Target, protein GrpE from Lactobacillales: MAKEEKENLEKVVDQEATNDQNTSQSETADAENEAVEDDTGAEEESTSELEAVKLTLTEKENQIARLSAEIQNMRRRHENERQDMAKYRSQSLAQEILPTIDNLERALAIEVEGEANQNFKKGVEMVHQSLLKALEAEGIEEINPLGEVFDPNFHQSVSSVPKTADQEDEEVVEVYQKGYLLKDRVLRPAMVIIAQ

Starting antibody Fv: VH: EVQLVESGGGLVQPGGSLRLSCAASGFTFSRYYIHWVRQSPGKGLEWVARINAYTGSTRYADSVKGRFTISADTSKNTAYLQMNSLRAEDTAIYYCSRPLGMSNKSLAYWGQGTLVTVSS VL: DIQMTQSPILLSASVGDRVTITCRASQDIGSYLAWYQQRTNGSPRLLIYSYYLLRSGVPSRFSGSRSGTDFTLTISSLQPEDEADYYCQQNYRYPFTFGAGTKVEIK

Computed backbone of the complex, before any changes:
Amino acid sequence: MAKEEKENLEKVVDQEATNDQNTSQSETADAENEAVEDDTGAEEESTSELEAVKLTLTEKENQIARLSAEIQNMRRRHENERQDMAKYRSQSLAQEILPTIDNLERALAIEVEGEANQNFKKGVEMVHQSLLKALEAEGIEEINPLGEVFDPNFHQSVSSVPKTADQEDEEVVEVYQKGYLLKDRVLRPAMVIIAQ
Amino acid sequence: EVQLVESGGGLVQPGGSLRLSCAASGFTFSRYYIHWVRQSPGKGLEWVARINAYTGSTRYADSVKGRFTISADTSKNTAYLQMNSLRAEDTAIYYCSRPLGMSNKSLAYWGQGTLVTVSS
Amino acid sequence: DIQMTQSPILLSASVGDRVTITCRASQDIGSYLAWYQQRTNGSPRLLIYSYYLLRSGVPSRFSGSRSGTDFTLTISSLQPEDEADYYCQQNYRYPFTFGAGTKVEIK
Repeated sequence: MAKEEKENLEKVVDQEATNDQNTSQSETADAENEAVEDDTGAEEESTSELEAVKLTLTEKENQIARLSAEIQNMRRRHENERQDMAKYRSQSLAQEILPTIDNLERALAIEVEGEANQNFKKGVEMVHQSLLKALEAEGIEEINPLGEVFDPNFHQSVSSVPKTADQEDEEVVEVYQKGYLLKDRVLRPAMVIIAQ
Repeated sequence: EVQLVESGGGLVQPGGSLRLSCAASGFTFSRYYIHWVRQSPGKGLEWVARINAYTGSTRYADSVKGRFTISADTSKNTAYLQMNSLRAEDTAIYYCSRPLGMSNKSLAYWGQGTLVTVSS
Repeated sequence: DIQMTQSPILLSASVGDRVTITCRASQDIGSYLAWYQQRTNGSPRLLIYSYYLLRSGVPSRFSGSRSGTDFTLTISSLQPEDEADYYCQQNYRYPFTFGAGTKVEIK
């Protein structure tokens, strides 16, 4: 792609197509005009026009180089965007599903008694498992840093409590809301309480 | 394919030192915790230490604090367990393990283990 | 430290039997319980995490349940390849701790 476009720009830069001016016998007449001083004024004027054309050529060559660099930068950006779209295509759907996972986990935290209620809870556990497996297949992992040191790249602190002797500085003592990661992109940080 | 391979086990006298290695492949090493777990006839499975390869944060079991040091070299995708002042009760098969995910702490991947024998 | 009390120590059963292994935590550990299988001369293999979530590739005859601090691993129909040691482990707080294990034998 870049090579083809460079060739096209080189075709455009071909300023040697001055056939109209070259078929004029003027250069041959100028050569026949090797007589002396009459050629001095014509030769100076012709040389001045050549220098002006050379300057224009240089300006066009510089413009072509700038445009070529811009085209390559545009192509690089476009390819990066395509790769990102393919890599993260499930992001929008996954972000909208996260509250549903939170609600399922809240429901599962309720202790129930009686065989009928426990069988119902088993059914909800199966739904939760199926949903998590679907997210895992898309490369989505939970962020649940209980007992680990706070990391602002993945966690957001919502409050703090005094540290105990057994705890590390900024240790996560409670996960208020789990976070989620799609491959290497944080969909939602974990909301945590830290010890400090 | 996630693989963990331990090495460096052997026979050592009490008070001696030994360094275990855990060579990792098949995953982004710097994004996961690496754990050491040991298994002995007397104490069964016992968690020993872990390192967050991303932050360098470490934790140790009380039985090994001050004697063992866990470390990681992300350029070699390798974790290490430096064991000093070894005691007879440190005799065990040592496993390195990686959790299921970055924050899921269930130990999903295990190496084959390396035997450490501390005996006179 | 959180103690994990596992029972029975030894379980002998026939192929096709329903097998139940129990693990009790000394305090509330929420859902932070894992079950491991270890065959002779093998490394531990994660079967179940979050007390009920089956790891990919684990047969559906394995299941887990919880009642308070009591956790149960069930093998609905024992197969010859299920002969192994089984361990529970809490991963709620460091140090992570394991049950003493249950040896499952085929009669």

The antibody lay across a helical face of GrpE (E125, H128, Q129, L132) and an adjoining region of strands and loops. There, acidic E141, E148 and E171 were interspersed with hydrophobic I143, L146, F154 and L181. Antibody residues carry the prefix H: (heavy) or L: (light), target residues carry none, and numbering is sequential along each chain. All structures and binding effects described here were computed, not measured. Each mutant was built on the best design so far, called the template.

## Mutant 1

H:Y54R + L:G30R replaced a CDR-H2 tyrosine that grazed D151 and N153 and a CDR-L1 glycine with no stable contact. The variant's predicted affinity increased, and it became the template. H:R54 formed a salt bridge with D151, and L:R30 with E174. Both arginines reached previously unpaired carboxylates, which probably explained the gain, though their shares were not separated.

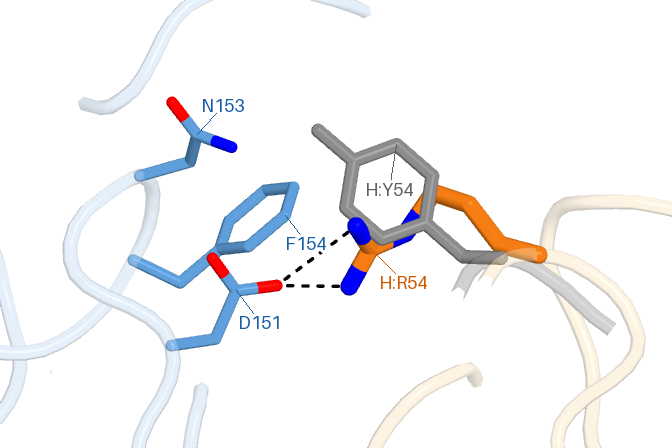
H:Y54R near D151, N153 and F154, with the old side chain gray, the new one orange and target residues blue. These views use one predicted model apiece and draw its polar contacts as dashes; the description keeps to bonds found in a majority of the models.

## Mutant 2

H:G101A + L:Y51H changed a CDR-H3 glycine that brushed E141 and a CDR-L2 tyrosine hydrogen-bonded to E125. Predicted affinity stood about level with that of the template, which was kept. H:A101 packed against E141, while the shorter L:H51 scarcely reached E125. Gains and losses may have cancelled.

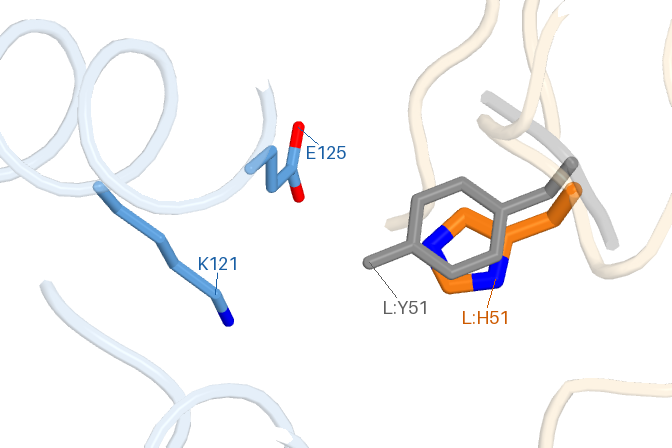
L:Y51H near K121 and E125.

## Mutant 3

H:R54T + H:S103G + L:Y52K removed the D151 bridge, a CDR-H3 serine that lay against I143 and bonded to the N144 backbone, and a CDR-L2 tyrosine that rested on E125 and bonded to H128. Predicted binding trailed the template's by a wide margin. H:T54 made no lasting contact, H:G103 bonded backbone to backbone with E142, and L:K52 paired with E125. These new bonds apparently could not offset the lost bridge and the loosened hold on N144.

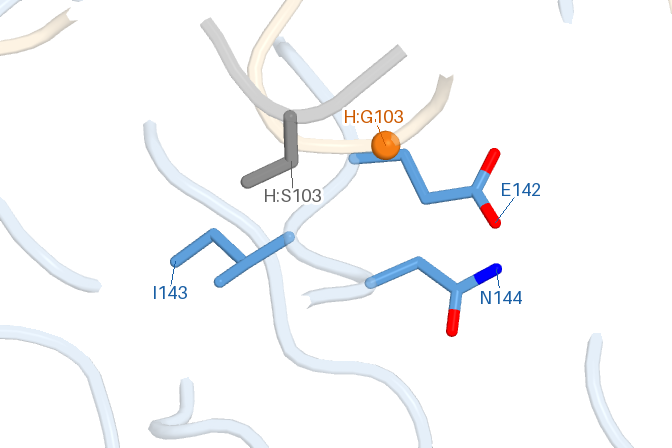
H:S103G near E142, I143 and N144.

## Mutant 4

H:R54W + H:M102L + L:Y92N altered the D151 partner, a CDR-H3 methionine lying on F154 and L181, and a CDR-L3 tyrosine covering L146. In short, much worse binding was predicted. H:W54 and L:N92 only skimmed D151 and L146, respectively, and H:L102 kept L181 but lost F154. The E174 bridge also disappeared, so reduced charge pairing and hydrophobic cover probably both contributed.

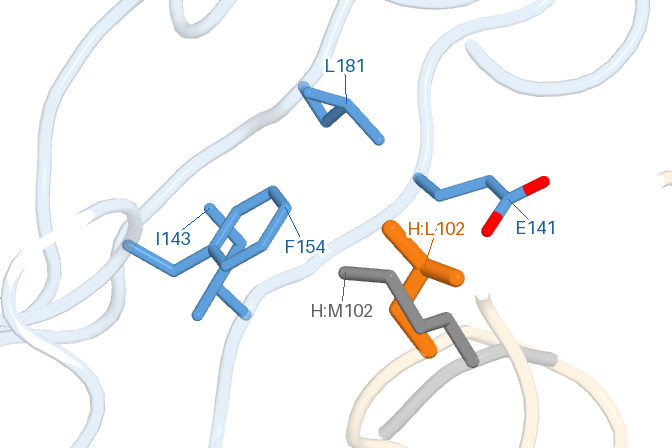
H:M102L near E141, I143, F154 and L181.

## Mutant 5

H:Y33W + H:M102H + H:S103L replaced a CDR-H1 tyrosine hydrogen-bonded to E148 and the CDR-H3 pair touching F154, L181, I143 and N144. Modelled binding was diminished. H:W33 packed on E148 without bonding, H:H102 traded F154 for a further hydrogen bond to E141, and H:L103 lay on I143 and F154. Both H:L103 and H:K105 lacked bonds to the N144 backbone, suggesting that greasy contact was a poor substitute for polar anchoring there.

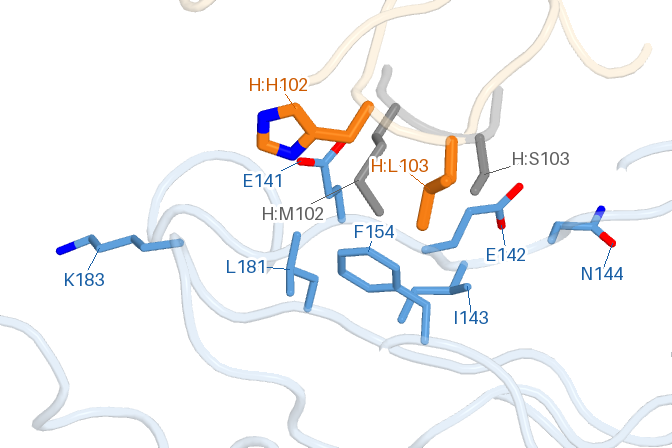
H:S103L + H:M102H near E141, I143, N144, F154 and L181.

## Mutant 6

H:S57D + H:S103N changed a CDR-H2 serine that grazed V149 and E168, and the serine bonded to N144. The pair was expected to leave binding much as it was, and was not adopted. H:D57 packed on V149 but brought negative charge near E168. H:N103 lost the backbone bond while spreading over I143, N144 and P145. The extra packing may have balanced these costs.

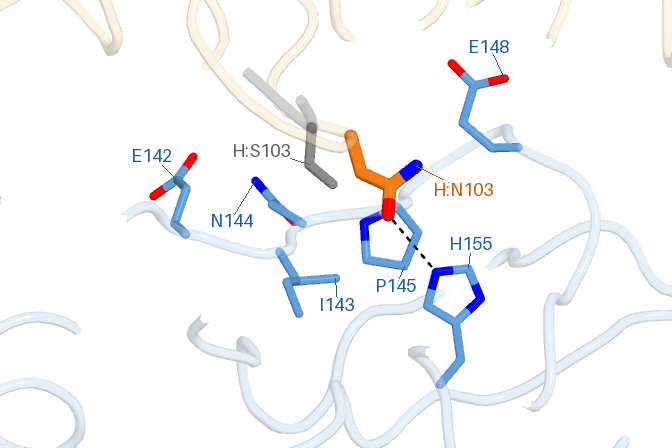
H:S103N near I143, N144 and P145.

## Mutant 7

H:R54S + L:Y52F removed the arginine paired with D151 and the hydroxyl bonded to H128. The variant's predicted affinity decreased. H:S54 had no stable partner, and L:F52 rested on E125 and H128 without a hydrogen bond. With ring packing preserved, the loss of one or both polar interactions was the likely cause.

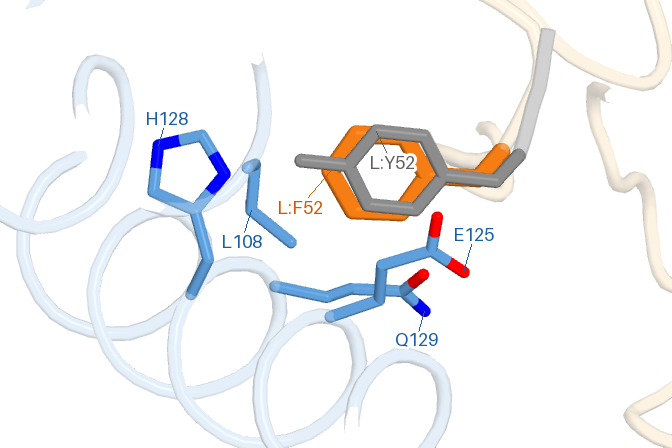
L:Y52F near E125, H128 and Q129.

## Mutant 8

H:R54P + H:R59T + H:S103T replaced the CDR-H2 arginines bridging to D151 and E171, and the serine on I143 and N144. Computed affinity stood below the template's. Neither H:P54 nor H:T59 held the target, whereas H:T103 bonded to the E142 and N144 backbones and added packing on P145. Leaving the carboxylates unpaired probably outweighed that closer fit.

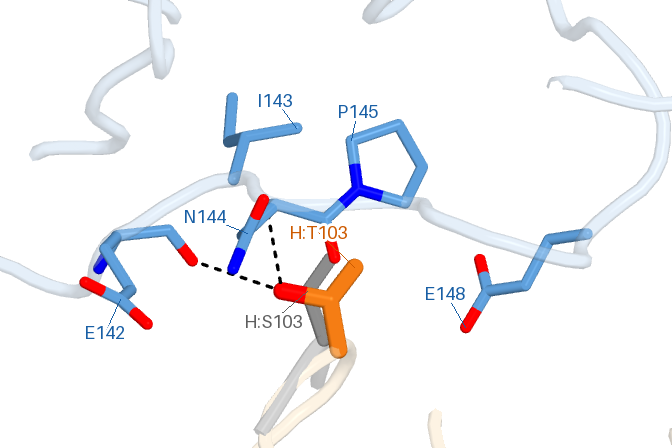
H:S103T near E142, I143, N144 and P145.

## Mutant 9

H:S103E + L:Y32N + L:Y52L changed the serine bonded to N144, a CDR-L1 tyrosine that bonded to N144 and covered L146, and the tyrosine on E125 and H128. Predicted binding fell behind the template's. The antibody shifted, leaving H:E103 against E141 and I143, L:N32 disengaged and L:L52 on Q129. Losing the N144 and H128 anchors may have allowed the movement, which also broke the E174 bridge.

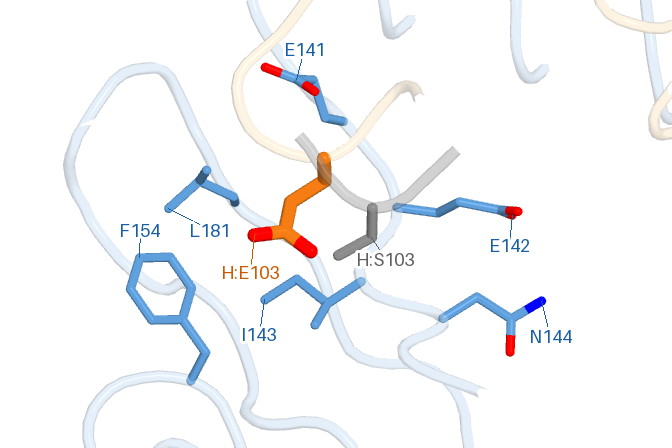
H:S103E near E141, I143 and N144.

## Mutant 10

H:Y33F + H:S57N + H:M102I altered the tyrosine bonded to E148, the serine grazing V149 and E168, and the methionine on F154 and L181. In brief, better binding was predicted, and this mutant became the template. H:F33 still packed on E148, which retained H:R50 and L:Y94 as polar partners. The uncharged amide of H:N57 hydrogen-bonded to E168. Branched H:I102 kept F154, L181 and the backbone bond to E141, and now also packed on E141. The added bond and packing plausibly helped, but no replacement was tested alone.

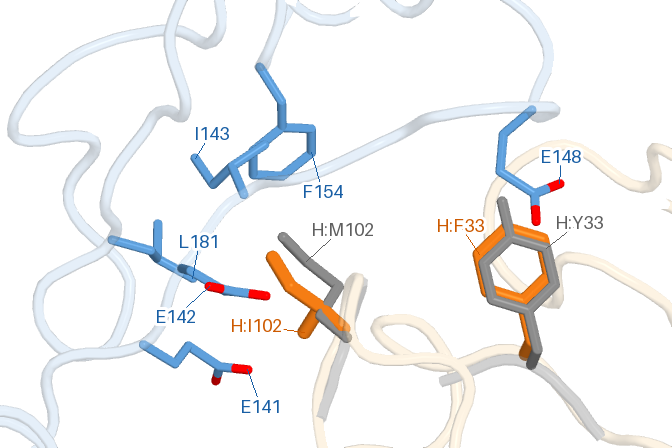
H:M102I + H:Y33F near E141, E148, F154 and L181.

## Mutant 11

H:N104S + L:F96Y changed CDR-H3 and CDR-L3 residues with no persistent target contact. Modelled binding was essentially unaffected, and the template stayed. Neither new side chain engaged GrpE, which probably accounted for the indifference.

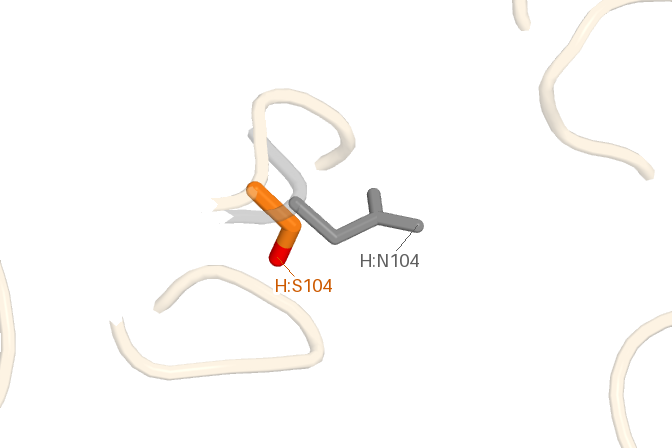
H:N104S, with no target residue close enough to be drawn.

## Mutant 12

H:L100K + H:N104S + L:S31D also replaced residues that did not steadily touch the target. The combination was expected to leave binding about the same, and was not carried forward. H:K100 bridged to E136 and H:R31 to D184, while H:S104 and L:D31 remained free. H:S103 and H:K105 lost their bonds to the N144 backbone, perhaps cancelling the benefit.

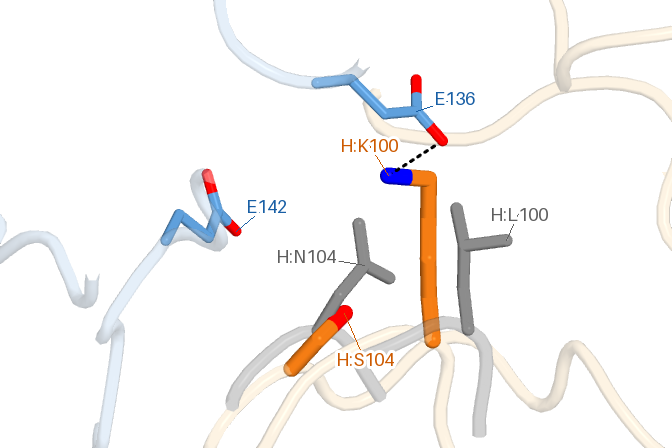
H:L100K + H:N104S near E136 and E142.

## Mutant 13

H:R54Y + L:L53S restored the original tyrosine in place of the D151 partner and shortened a CDR-L2 leucine lying on Q129 and L132. The variant's predicted affinity declined. H:Y54 merely brushed D151 and N153, and L:S53 touched Q129 but not L132. The L:L54 backbone bond to Q129 and the H:I102 contact with F154 also went, so weakening at both ends of the site seemed likely.

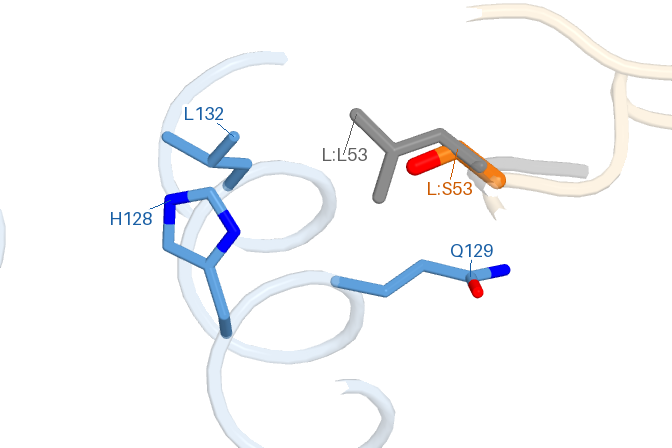
L:L53S near H128, Q129 and L132.

## Mutant 14

H:S103Q + L:R30L replaced the serine on I143 and N144 and the arginine paired with E174. Predicted affinity stood roughly level with that of the template, which was retained. L:L30 made no stable contact. H:Q103 packed on I143 and F154, held N144 backbone to backbone, and hydrogen-bonded to H155. Either the longer glutamine compensated or the E174 bridge contributed little.

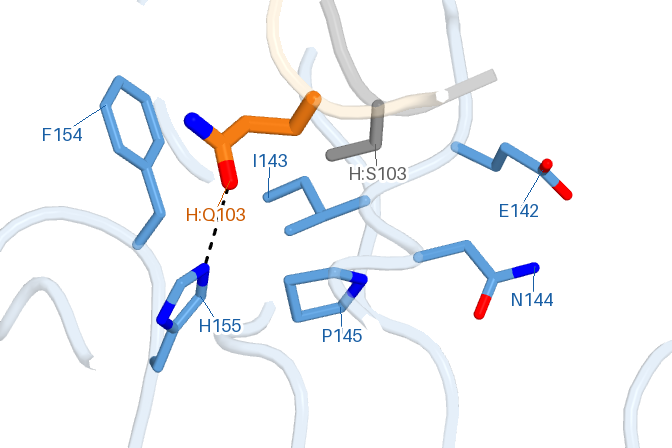
H:S103Q near I143, N144, F154 and H155.

## Mutant 15

L:Y32R + L:L53F changed the tyrosine on N144 and L146 and the leucine on Q129 and L132. Computed binding lagged far behind the template's. L:R32 bonded to the N144 backbone but left L146, and the bulkier L:F53 lay on Q129 and K133 instead of L132. The E174 bridge and L:Y52 packing on E125 were lost too, suggesting that the light chain no longer seated as well.

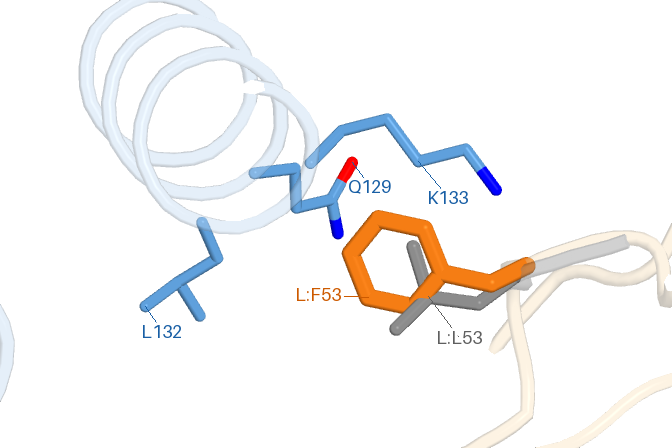
L:L53F near Q129, L132 and K133, with the old binder laid onto the new pose.

## Mutant 16

L:R30G + L:L53S removed the E174 partner and the leucine covering Q129 and L132. Put briefly, worse binding was predicted. L:G30 was disengaged and L:S53 hardly reached Q129. Because mutant 14 had tolerated losing the bridge, uncovering L132 was a plausible cause, although compensation in that mutant left this uncertain.

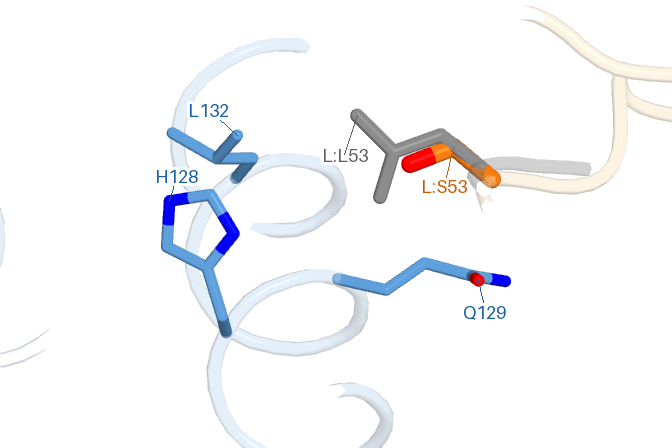
L:L53S near H128, Q129 and L132.

## Mutant 17

L:R30G + L:Y52I + L:L54I replaced the E174 partner, the tyrosine bonded to H128, and a CDR-L2 leucine whose backbone bonded to Q129. Modelled binding was reduced. L:G30 had no partner, L:I52 packed on E125 and Q129 and took over the Q129 backbone bond, and the L:I54 backbone bonded to K133. CDR-L2 appeared to have slipped along the helix, which may explain why CDR-H3 also lost its packing on I143 and F154.

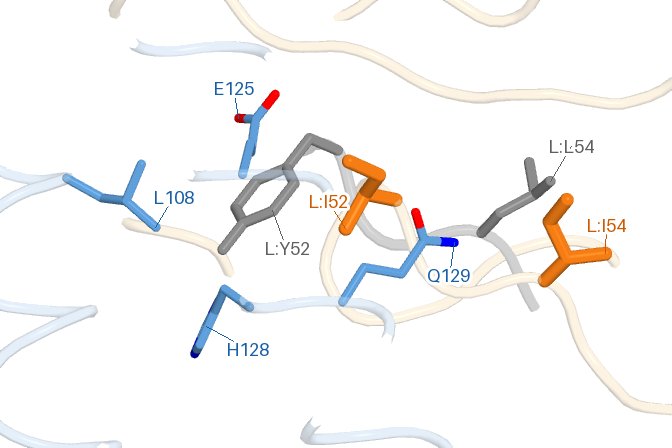
L:Y52I + L:L54I near E125, H128 and Q129.

## Final design and target preferences

Mutant 10 was the best design overall. It carried H:Y33F + H:Y54R + H:S57N + H:M102I + L:G30R, had a confidently modelled interface, and was predicted to bind better than the starting antibody.

Final sequence: VH: EVQLVESGGGLVQPGGSLRLSCAASGFTFSRYFIHWVRQSPGKGLEWVARINARTGNTRYADSVKGRFTISADTSKNTAYLQMNSLRAEDTAIYYCSRPLGISNKSLAYWGQGTLVTVSS VL: DIQMTQSPILLSASVGDRVTITCRASQDIRSYLAWYQQRTNGSPRLLIYSYYLLRSGVPSRFSGSRSGTDFTLTISSLQPEDEADYYCQQNYRYPFTFGAGTKVEIK

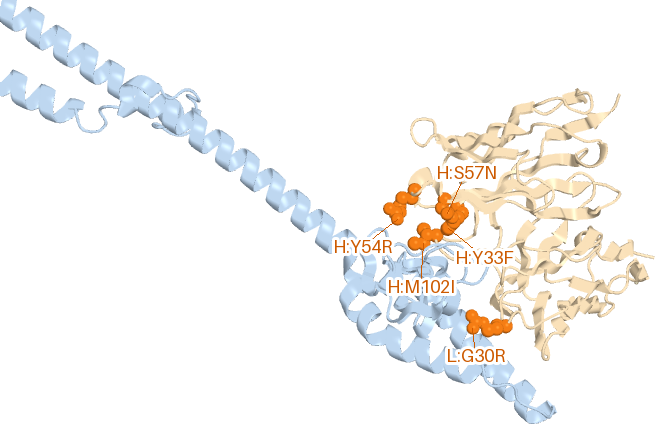
The final complex, with the target pale blue, the binder pale orange and side chains differing from the start as orange spheres.

The predictions favored positive charge facing the acidic loops and strands: H:R50 at E148, H:R54 at D151 and H:R59 at E171. Every mutant that gave up H:R54 fared worse, although always alongside other replacements. L:R30 at E174 appeared more negotiable, and a neutral hydrogen-bonding side chain at H:57 suited E168.

They also favored well-fitted hydrophobic cover, with isoleucine at H:102 on F154 and L181, leucine at L:53 on L132, and an aromatic ring at H:33 against E148. Tyrosines at L:32 and L:92 covered L146, and those at L:32 and L:52 supplied hydrogen bonds to N144 and H128. H:S103 and H:K105 held the backbone around N144, with asparagine or glutamine tolerated at H:103 in the combinations tried.

The changes to avoid, on these predictions, were stripping the CDR-H2 arginines, shrinking or enlarging L:L53, and replacing the tyrosines at L:32 or L:52. New contacts brought no predicted gain when they came at the cost of such established ones.